The target was a maltose acetyltransferase domain-containing protein from Aeromonas.

Target sequence: MEKVVRGAEWQKMVAGEPYDAGDPELKAARERCRRLYHTFNTCWQEKPARDALLHELLGGRGHECAINPPFFCDYGANIFVGENFYANVNCTILDVCEVHIGDNSVIGAGSVVTKDVPANVVAAGNPCRVLRAMTAEELEGVIQR

Starting sequence of the 63-residue minibinder: GDKVSVLLFPDDEGNLYIHIVLRKPSGHEYAINYIYDDAKNFTAEDIAEIIADAIRELEELAA

Modelled complex:
């Protein structure tokens, strides 16, 4: 996919400025996001097909990315996850602003992610926060997957 | 008249997510969101001021 050129209201939204939520670009992007995660959440797919949906949904990700459905987000396109990202069931990422999640990090079940999450942590909650660093043993397990 | 919705997700560690939407009688919507990690000592007055300022900014945008 080529880099998407974003209009003024998108730029205001991601910058945390007042914006027109009724703007056609924003509405279309939310509708696209909703269609993608609806498919991801309701249709059993083999791993290659599920990976393809995540590729289309997320703004960026590493080669290994595991999200257990159901999963919800505002746009998807403002979510950037690193390598070996893992999110358990019932997670929501509120990506009106960009959300960057570092390599190897784990998001606990039922979490609502509202801001960046550093690499190599276990994070959970609503709003999601870092609970602890991953241990050396845990990191070896994630890297070996 | 105009309608305002406010979504607040606080915790006891100072994390606070606020999403504010101004909806015009026509149904058109204008929005802003705030993300704090230092809100542990925010008072009710502080939060009310944030919301009031946000509404003012949205009304200006919608004008």
């Amino acid at each position: 996919m080529e880099k998407v050129v974003r209009g003024a209201e998108w730029q205001k939204m991601v910058a945390g400025e007042p914006y027109d939520a009724g703007d056609p670009e924003l509405k279309a992007a939310r509708e696209r996001c909703r269609r993608l995660y609806h498919t991801f959440n309701t249709c059993w797919q083999e791993k290659p097909a599920r990976d393809a949906l995540l590729h289309e949904l997320l703004g960026g990700r590493g080669h290994e990315c595991a999200i257990n459905p159901p999963f919800f987000c505002d746009y998807g396109a403002n979510i950037f996850v690193g390598e070996n990202f893992y999110a358990n069931v019932n997670c929501t990422i509120l990506d009106v602003c960009e959300v960057h999640i570092g390599d190897n990090s784990v998001i606990g079940a039922g979490s609502v992610v509202t801001k960046d999450v550093p690499a190599n942590v276990v994070a959970a909650g609503n709003p999601c926060r870092v609970l602890r660093a991953m241990t050396a043993e845990e990191l070896e397990g994630v890297i070996q997957r | 008249g105009d309608k305002v919705s406010v979504l607040l997700f606080p915790d006891d560690e100072g994390n606070l997510y606020i999403h504010i939407v101004l909806r015009k009688p026509s149904g058109h919507e204008y929005a802003i969101n705030y993300i704090y990690d230092d809100a542990k000592n925010f008072t009710a007055e502080d939060i009310a001021e944030i919301i009031a300022d946000a509404i003012r900014e949205l009304e200006e945008l919608a004008a």

The site consisted mostly of target loops. The stretch from Gly16 to Gly22 met the binder's third strand and helix, while a patch including Leu94, Val96, Lys115, Pro127 and Arg129 faced its sheet and loops. All structures were computed, and every effect on binding reflects a prediction model's assessment of the interface rather than a measurement. Each mutant was compared with the parent sequence, meaning the best design at that point.

## Mutant 1: P10A

Pro10, in the binder's first strand, only grazed target Asn126 and Pro127. With alanine there, predicted affinity rose sharply, and this mutant became the parent sequence. Ala10 touched the same pair just as lightly, and binder Asp11 stopped packing on Pro127, so the contacts did not explain the gain. Removing proline may have suited the strand by restoring a backbone NH and easing its geometry.

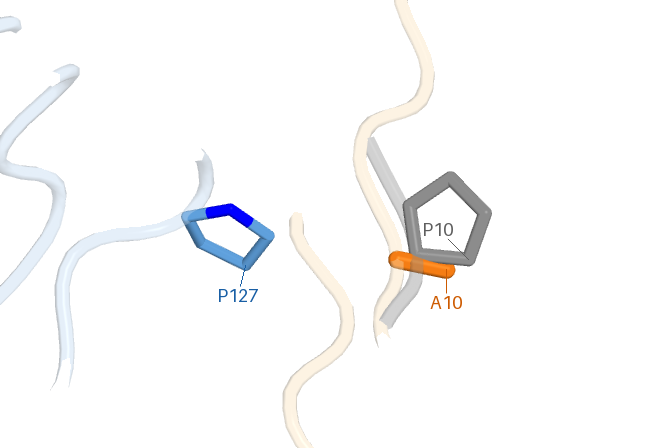
P10A beside target Pro127, with the old side chain gray, the new one orange and the target blue. Throughout, dashed lines are the polar contacts of just the one model drawn; a bond that most other predictions lack is treated as absent in the text.

## Mutant 2: L58Y

Leu58 in the binder's helix rested against target Pro18. The tyrosine mutant was far inferior by the score. It could not be placed reliably on the target, leaving its contacts unknown, but a large aromatic ring plausibly did not fit the space leucine had filled.

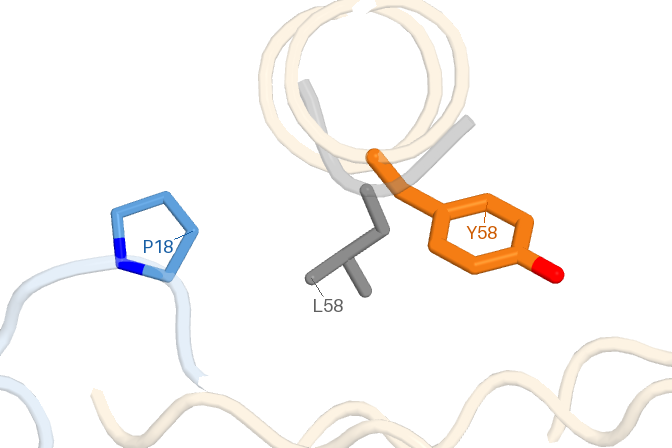
L58Y laid onto the earlier design's pose, with target Pro18.

## Mutant 3: F9H

Phe9, on the binder's first strand, lay against target Leu94, Val112, Asn126 and Pro127. Histidine left predicted affinity about level and was not kept. His9 gave up Leu94 but hydrogen-bonded to Asn126, while binder Asp11 and His19 picked up contacts with target Pro127 and Val96, respectively. These gains and losses may have cancelled.

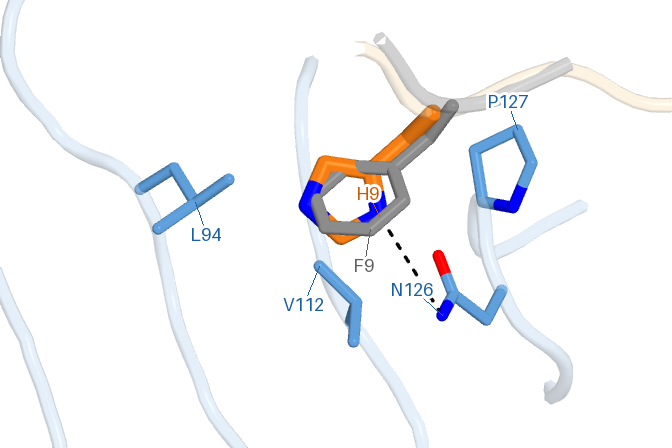
F9H among target Leu94, Val112, Asn126 and Pro127.

## Mutant 4: D11M

In the parent sequence, the loop residue Asp11 formed a salt bridge with target Arg129. Its replacement by methionine was predicted to destabilize the complex greatly. Met11 leaned on target Pro127 instead, and that nonpolar contact was probably a poor exchange for a charge pair.

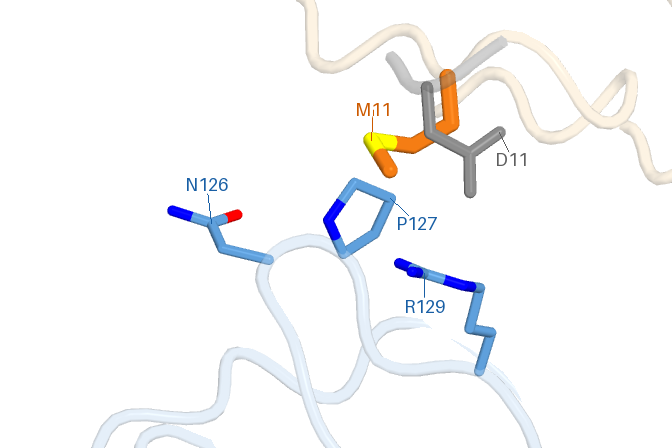
D11M with target Asn126, Pro127 and Arg129.

## Mutant 5: V4I

Val4, early in the binder's first strand, had no consistent contact with the target. Isoleucine was roughly equivalent by the score, so valine stayed. Ile4 also found no partner, although binder Asn15 gained a contact with target Pro127. One extra carbon away from the interface apparently mattered little.

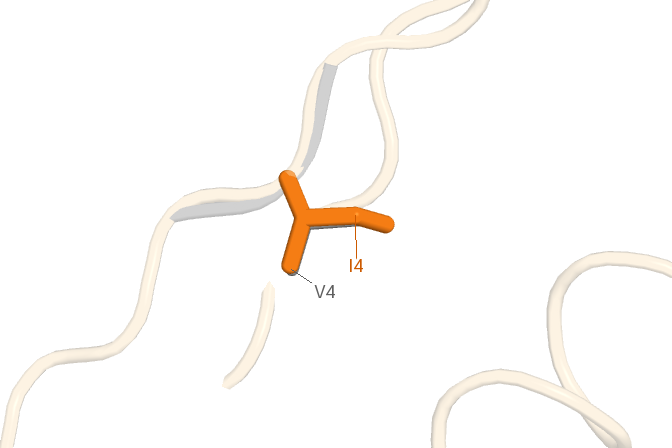
V4I, with no target residue near enough to be drawn.

## Mutant 6: F9L

Leucine replaced binder Phe9, whose ring spanned target Leu94, Val112, Asn126 and Pro127. Predicted affinity rose, and F9L joined P10A in the parent sequence. Leu9 retained only the Pro127 contact, so broader coverage was not the reason. A smaller, more flexible hydrophobic side chain may have let the surrounding surfaces settle together more comfortably.

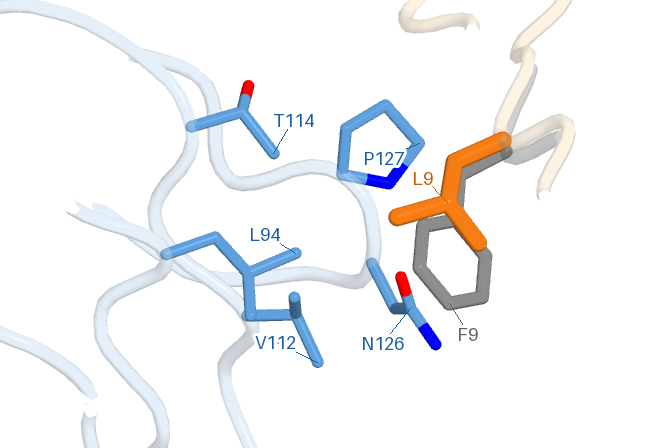
F9L with target Leu94, Val112, Thr114, Asn126 and Pro127.

## Mutant 7: L9R

Binder Leu9, which sat against target Pro127, was changed to arginine. Predicted affinity fell steeply. Arg9 reached target Val112 and Asn126 and hydrogen-bonded to the latter, but lost Pro127. A charged group is costly to pull out of water, and a hydrogen bond in this largely nonpolar patch probably could not repay that cost.

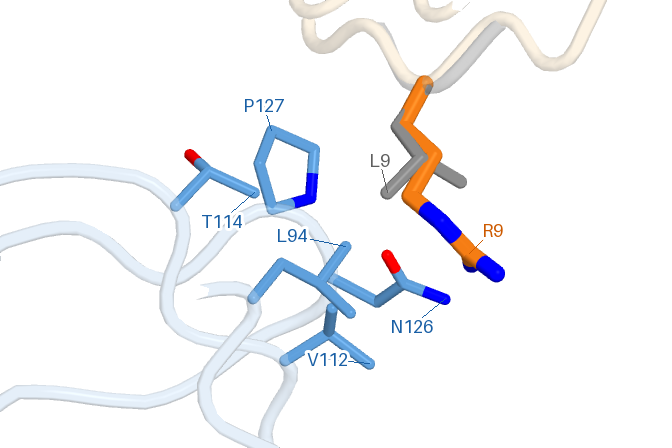
L9R with target Leu94, Val112, Thr114, Asn126 and Pro127.

## Mutant 8: D37P

Asp37, in a binder loop, just brushed target Lys115. Proline at this position was inferior by the score. Pro37 made no lasting target contact, though binder Asp11 regained its packing on target Pro127. The replacement may have removed a loose attraction to the lysine or forced the loop into a less suitable shape.

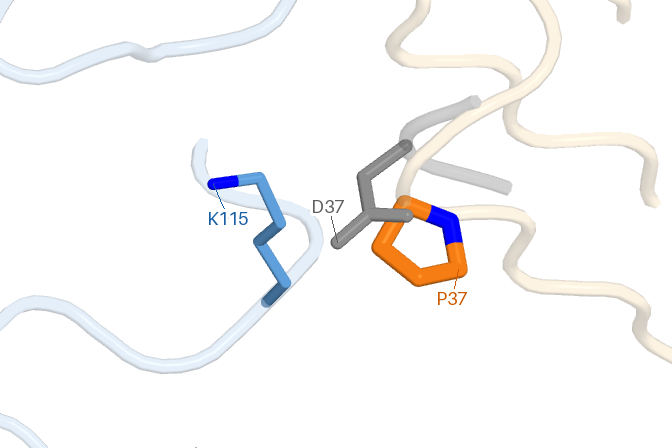
D37P near target Lys115.

## Mutant 9: A31I

Ala31, on the binder's third strand, packed against target Tyr19 and shared a backbone hydrogen bond with it. Isoleucine was predicted to destabilize the complex. Ile31 kept both interactions and added target Ala21, so no lost contact accounted for the result. A branched side chain may have crowded a place where the two backbones ran close together.

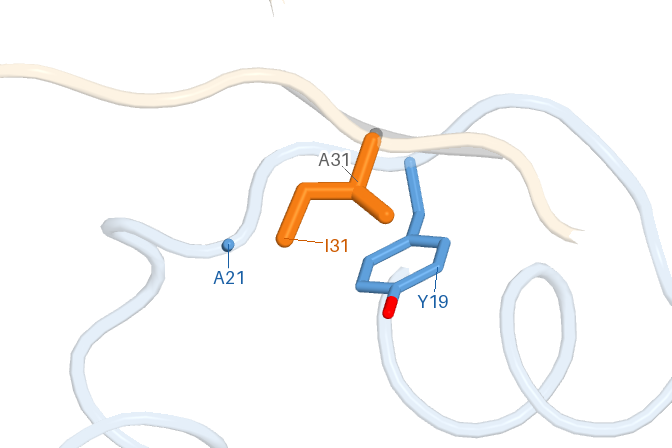
A31I beside target Tyr19 and Ala21.

## Mutant 10: E29R

On the same binder strand, Glu29 made backbone hydrogen bonds with target Ala21 and Gly22. When arginine took its place, predicted affinity fell. The backbone bonds survived, but the new positive charge lay close to target Arg30, making repulsion the likely cause.

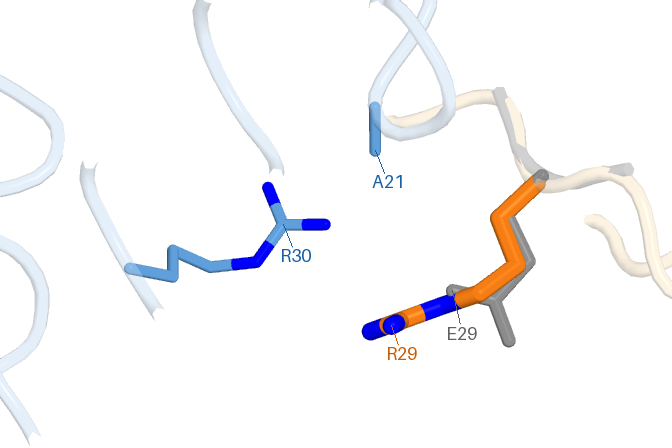
E29R with target Ala21 and Arg30.

## Mutant 11: E57K

Glu57 in the binder's helix lay against target Pro18. Lysine was predicted to stabilize the complex, and the parent sequence became P10A+F9L+E57K. Lys57 held the same contact, and binder Asp11 again packed on target Pro127. Lysine's longer aliphatic stem may have suited the proline ring, or its charge may have complemented the target's acidic Glu17 and Asp20, although no salt bridge to either appeared.

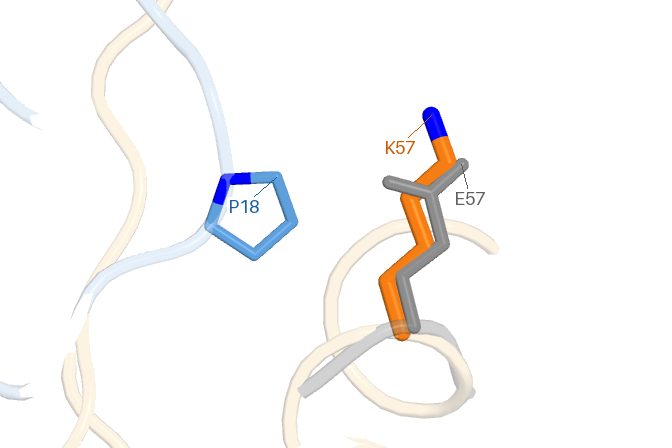
E57K beside target Pro18.

## Mutant 12: L58M

Methionine replaced binder Leu58, another partner of target Pro18. This mutant was inferior to the parent sequence by the score. Met58 only skimmed the proline. Taken with the tyrosine result, this suggested that leucine's compact, branched shape mattered as well as its hydrophobicity.

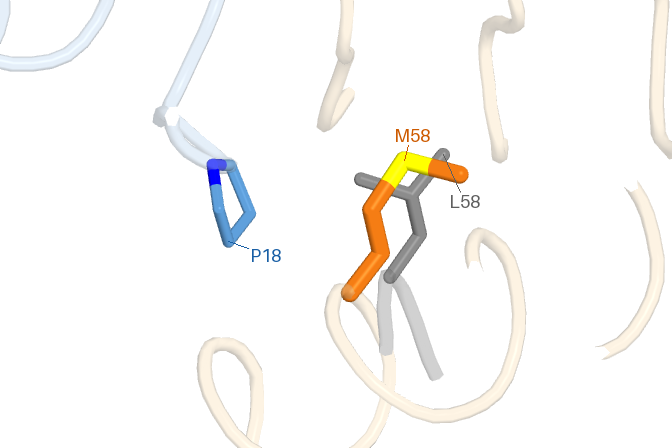
L58M beside target Pro18.

## Mutant 13: K57W

Binder Lys57, in contact with target Pro18, was exchanged for tryptophan. Predicted affinity fell, and lysine was retained. Trp57 still rested on Pro18, so the contacts offered no clear explanation. Aromatic rings often pack well on proline, but here the added bulk or the lost positive charge may have outweighed that benefit.

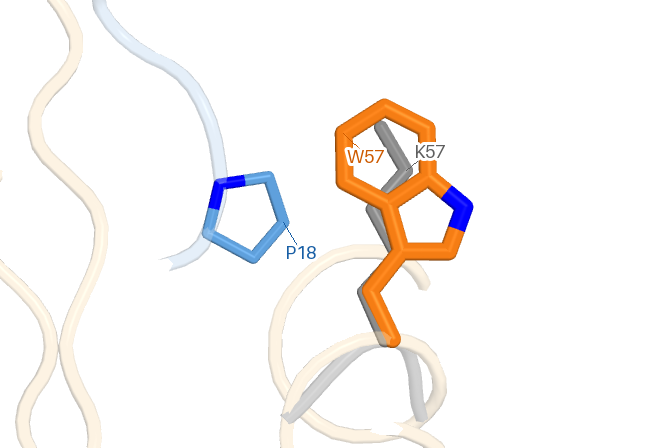
K57W beside target Pro18.

## Mutant 14: L9N

Asparagine, similar in size to leucine but polar, replaced binder Leu9 at its contact with target Pro127. The result was far inferior by the score. Asn9 still met Pro127, while binder His19 lost its contact with target Val96. A small amide was probably a poor match for this nonpolar surface, whereas histidine, also polar, had at least offered a ring for packing.

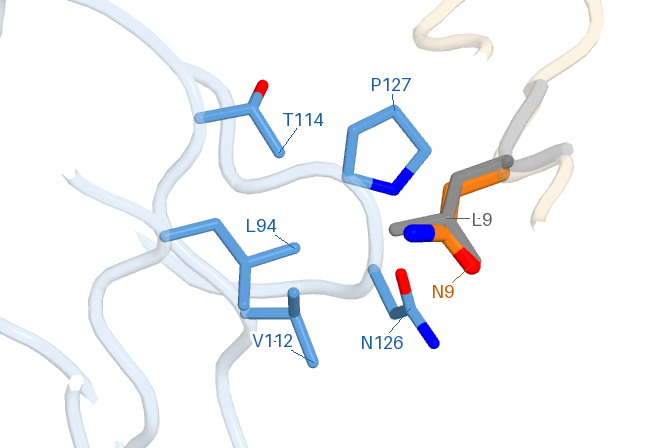
L9N with target Leu94, Val112, Thr114, Asn126 and Pro127.

## Mutant 15: A10S

Binder Ala10 made only glancing contact with target Asn126 and Pro127. Predicted affinity was essentially unchanged with serine, and the parent sequence kept alanine. Ser10 touched the same residues just as faintly. This fitted the idea that the earlier gain came from removing proline, with little owed to alanine in particular.

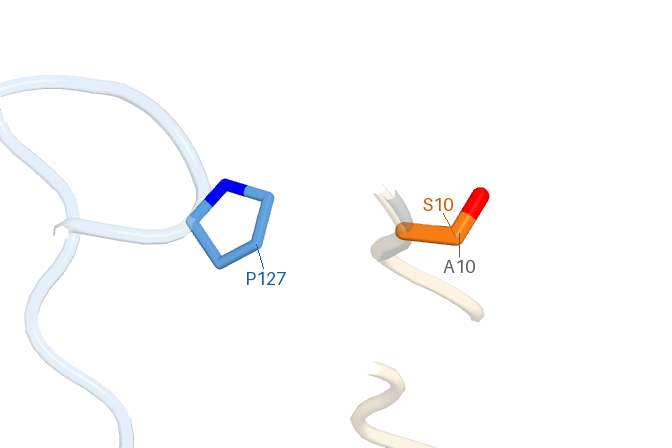
A10S near target Pro127.

## Mutant 16: Y30I

Tyr30, on the binder's third strand, packed against target Asp20. Isoleucine was predicted to destabilize the complex severely. Ile30 left Asp20 and scarcely reached target Tyr19. Binder His28 also lost its hydrogen bond to Asp20 and its contact with target Gly22, and binder Asp11 came off target Pro127. The tyrosine ring therefore seemed to support neighboring interactions as well as its own.

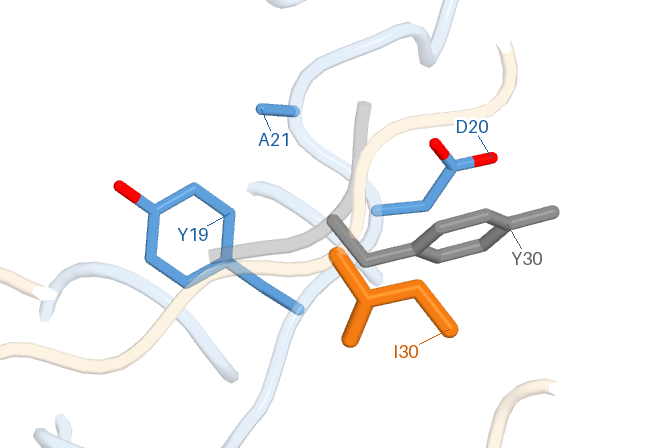
Y30I with target Tyr19, Asp20 and Ala21.

## Mutant 17: I32Y

Binder Ile32 lay across target Glu17 and Pro18. Replacement with tyrosine brought a large fall in predicted affinity. Tyr32 kept both partners, but binder Asp11 and His19 lost their packing on target Pro127 and Val96, respectively. The larger ring may have shifted the binder enough to loosen the other half of the interface.

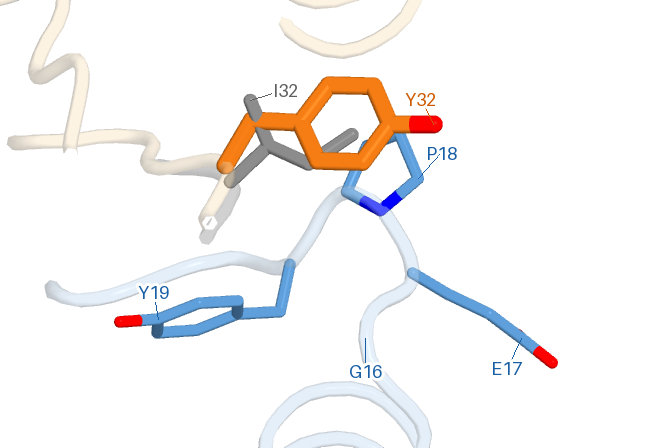
I32Y with target Gly16, Glu17, Pro18 and Tyr19.

## Mutant 18: N15Q

Asn15, in a binder loop, hydrogen-bonded to target Lys115. Glutamine was about equal by the score and was not carried forward. Gln15 packed against target Lys115 and Pro127 and moved its hydrogen bond to the backbone of target Cys128, while binder Asp37 settled against Lys115. The cost of ordering a longer side chain may have offset the added contacts.

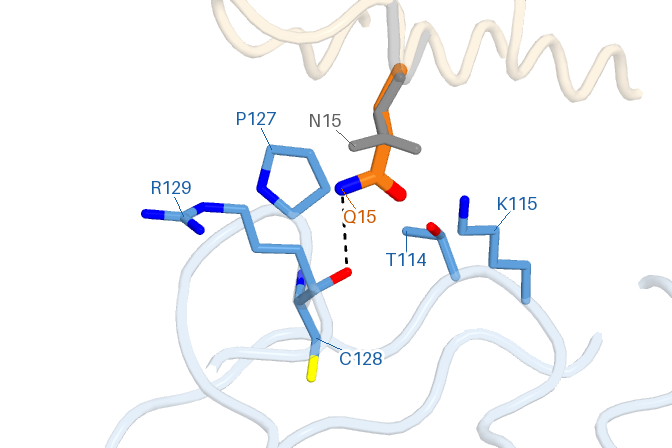
N15Q with target Thr114, Lys115, Pro127, Cys128 and Arg129.

## What the predictions favored

The best design was P10A+F9L+E57K, which was far superior to the start by the score and had a confidently predicted interface.

Final sequence: GDKVSVLLLADDEGNLYIHIVLRKPSGHEYAINYIYDDAKNFTAEDIAEIIADAIRKLEELAA

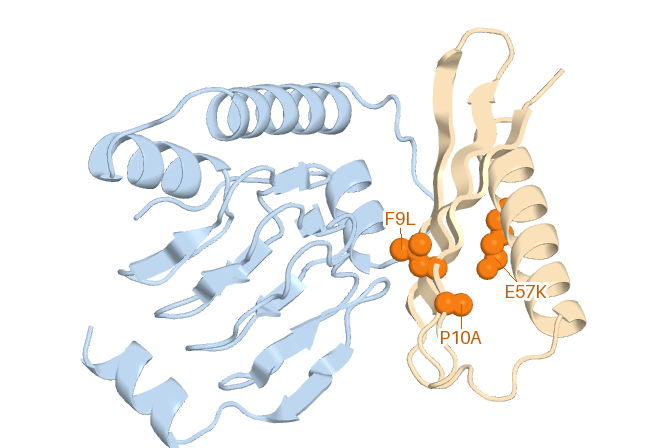
The whole final complex, with the target pale blue, the binder pale orange and the side chains of P10A+F9L+E57K as orange spheres.

The predictions favored a binder strand paired with the target backbone at Tyr19, Ala21 and Gly22. Along that strand they preferred glutamate over arginine at position 29, aromatic tyrosine at 30, a small alanine at 31 and an aliphatic isoleucine at 32. Where the helix covered target Pro18, they favored lysine at 57 and leucine at 58. Across the site, they favored a medium-sized hydrophobic residue at binder position 9 against target Pro127, alanine or serine at 10, and an acidic residue at 11 facing target Arg129. Binder Tyr17, His19, His28, Asn33, Ile35 and Leu61 also lined the modelled interface but were never varied.

By these predictions, the things to avoid in the binder were proline at 10 or 37, extra bulk at 31, 32, 57 or 58, arginine or asparagine at 9, and a positive charge near target Arg30, along with loss of the Asp11 charge or the Tyr30 ring. Side chains of suitable size and charge appeared to count for more than simply touching more of the target.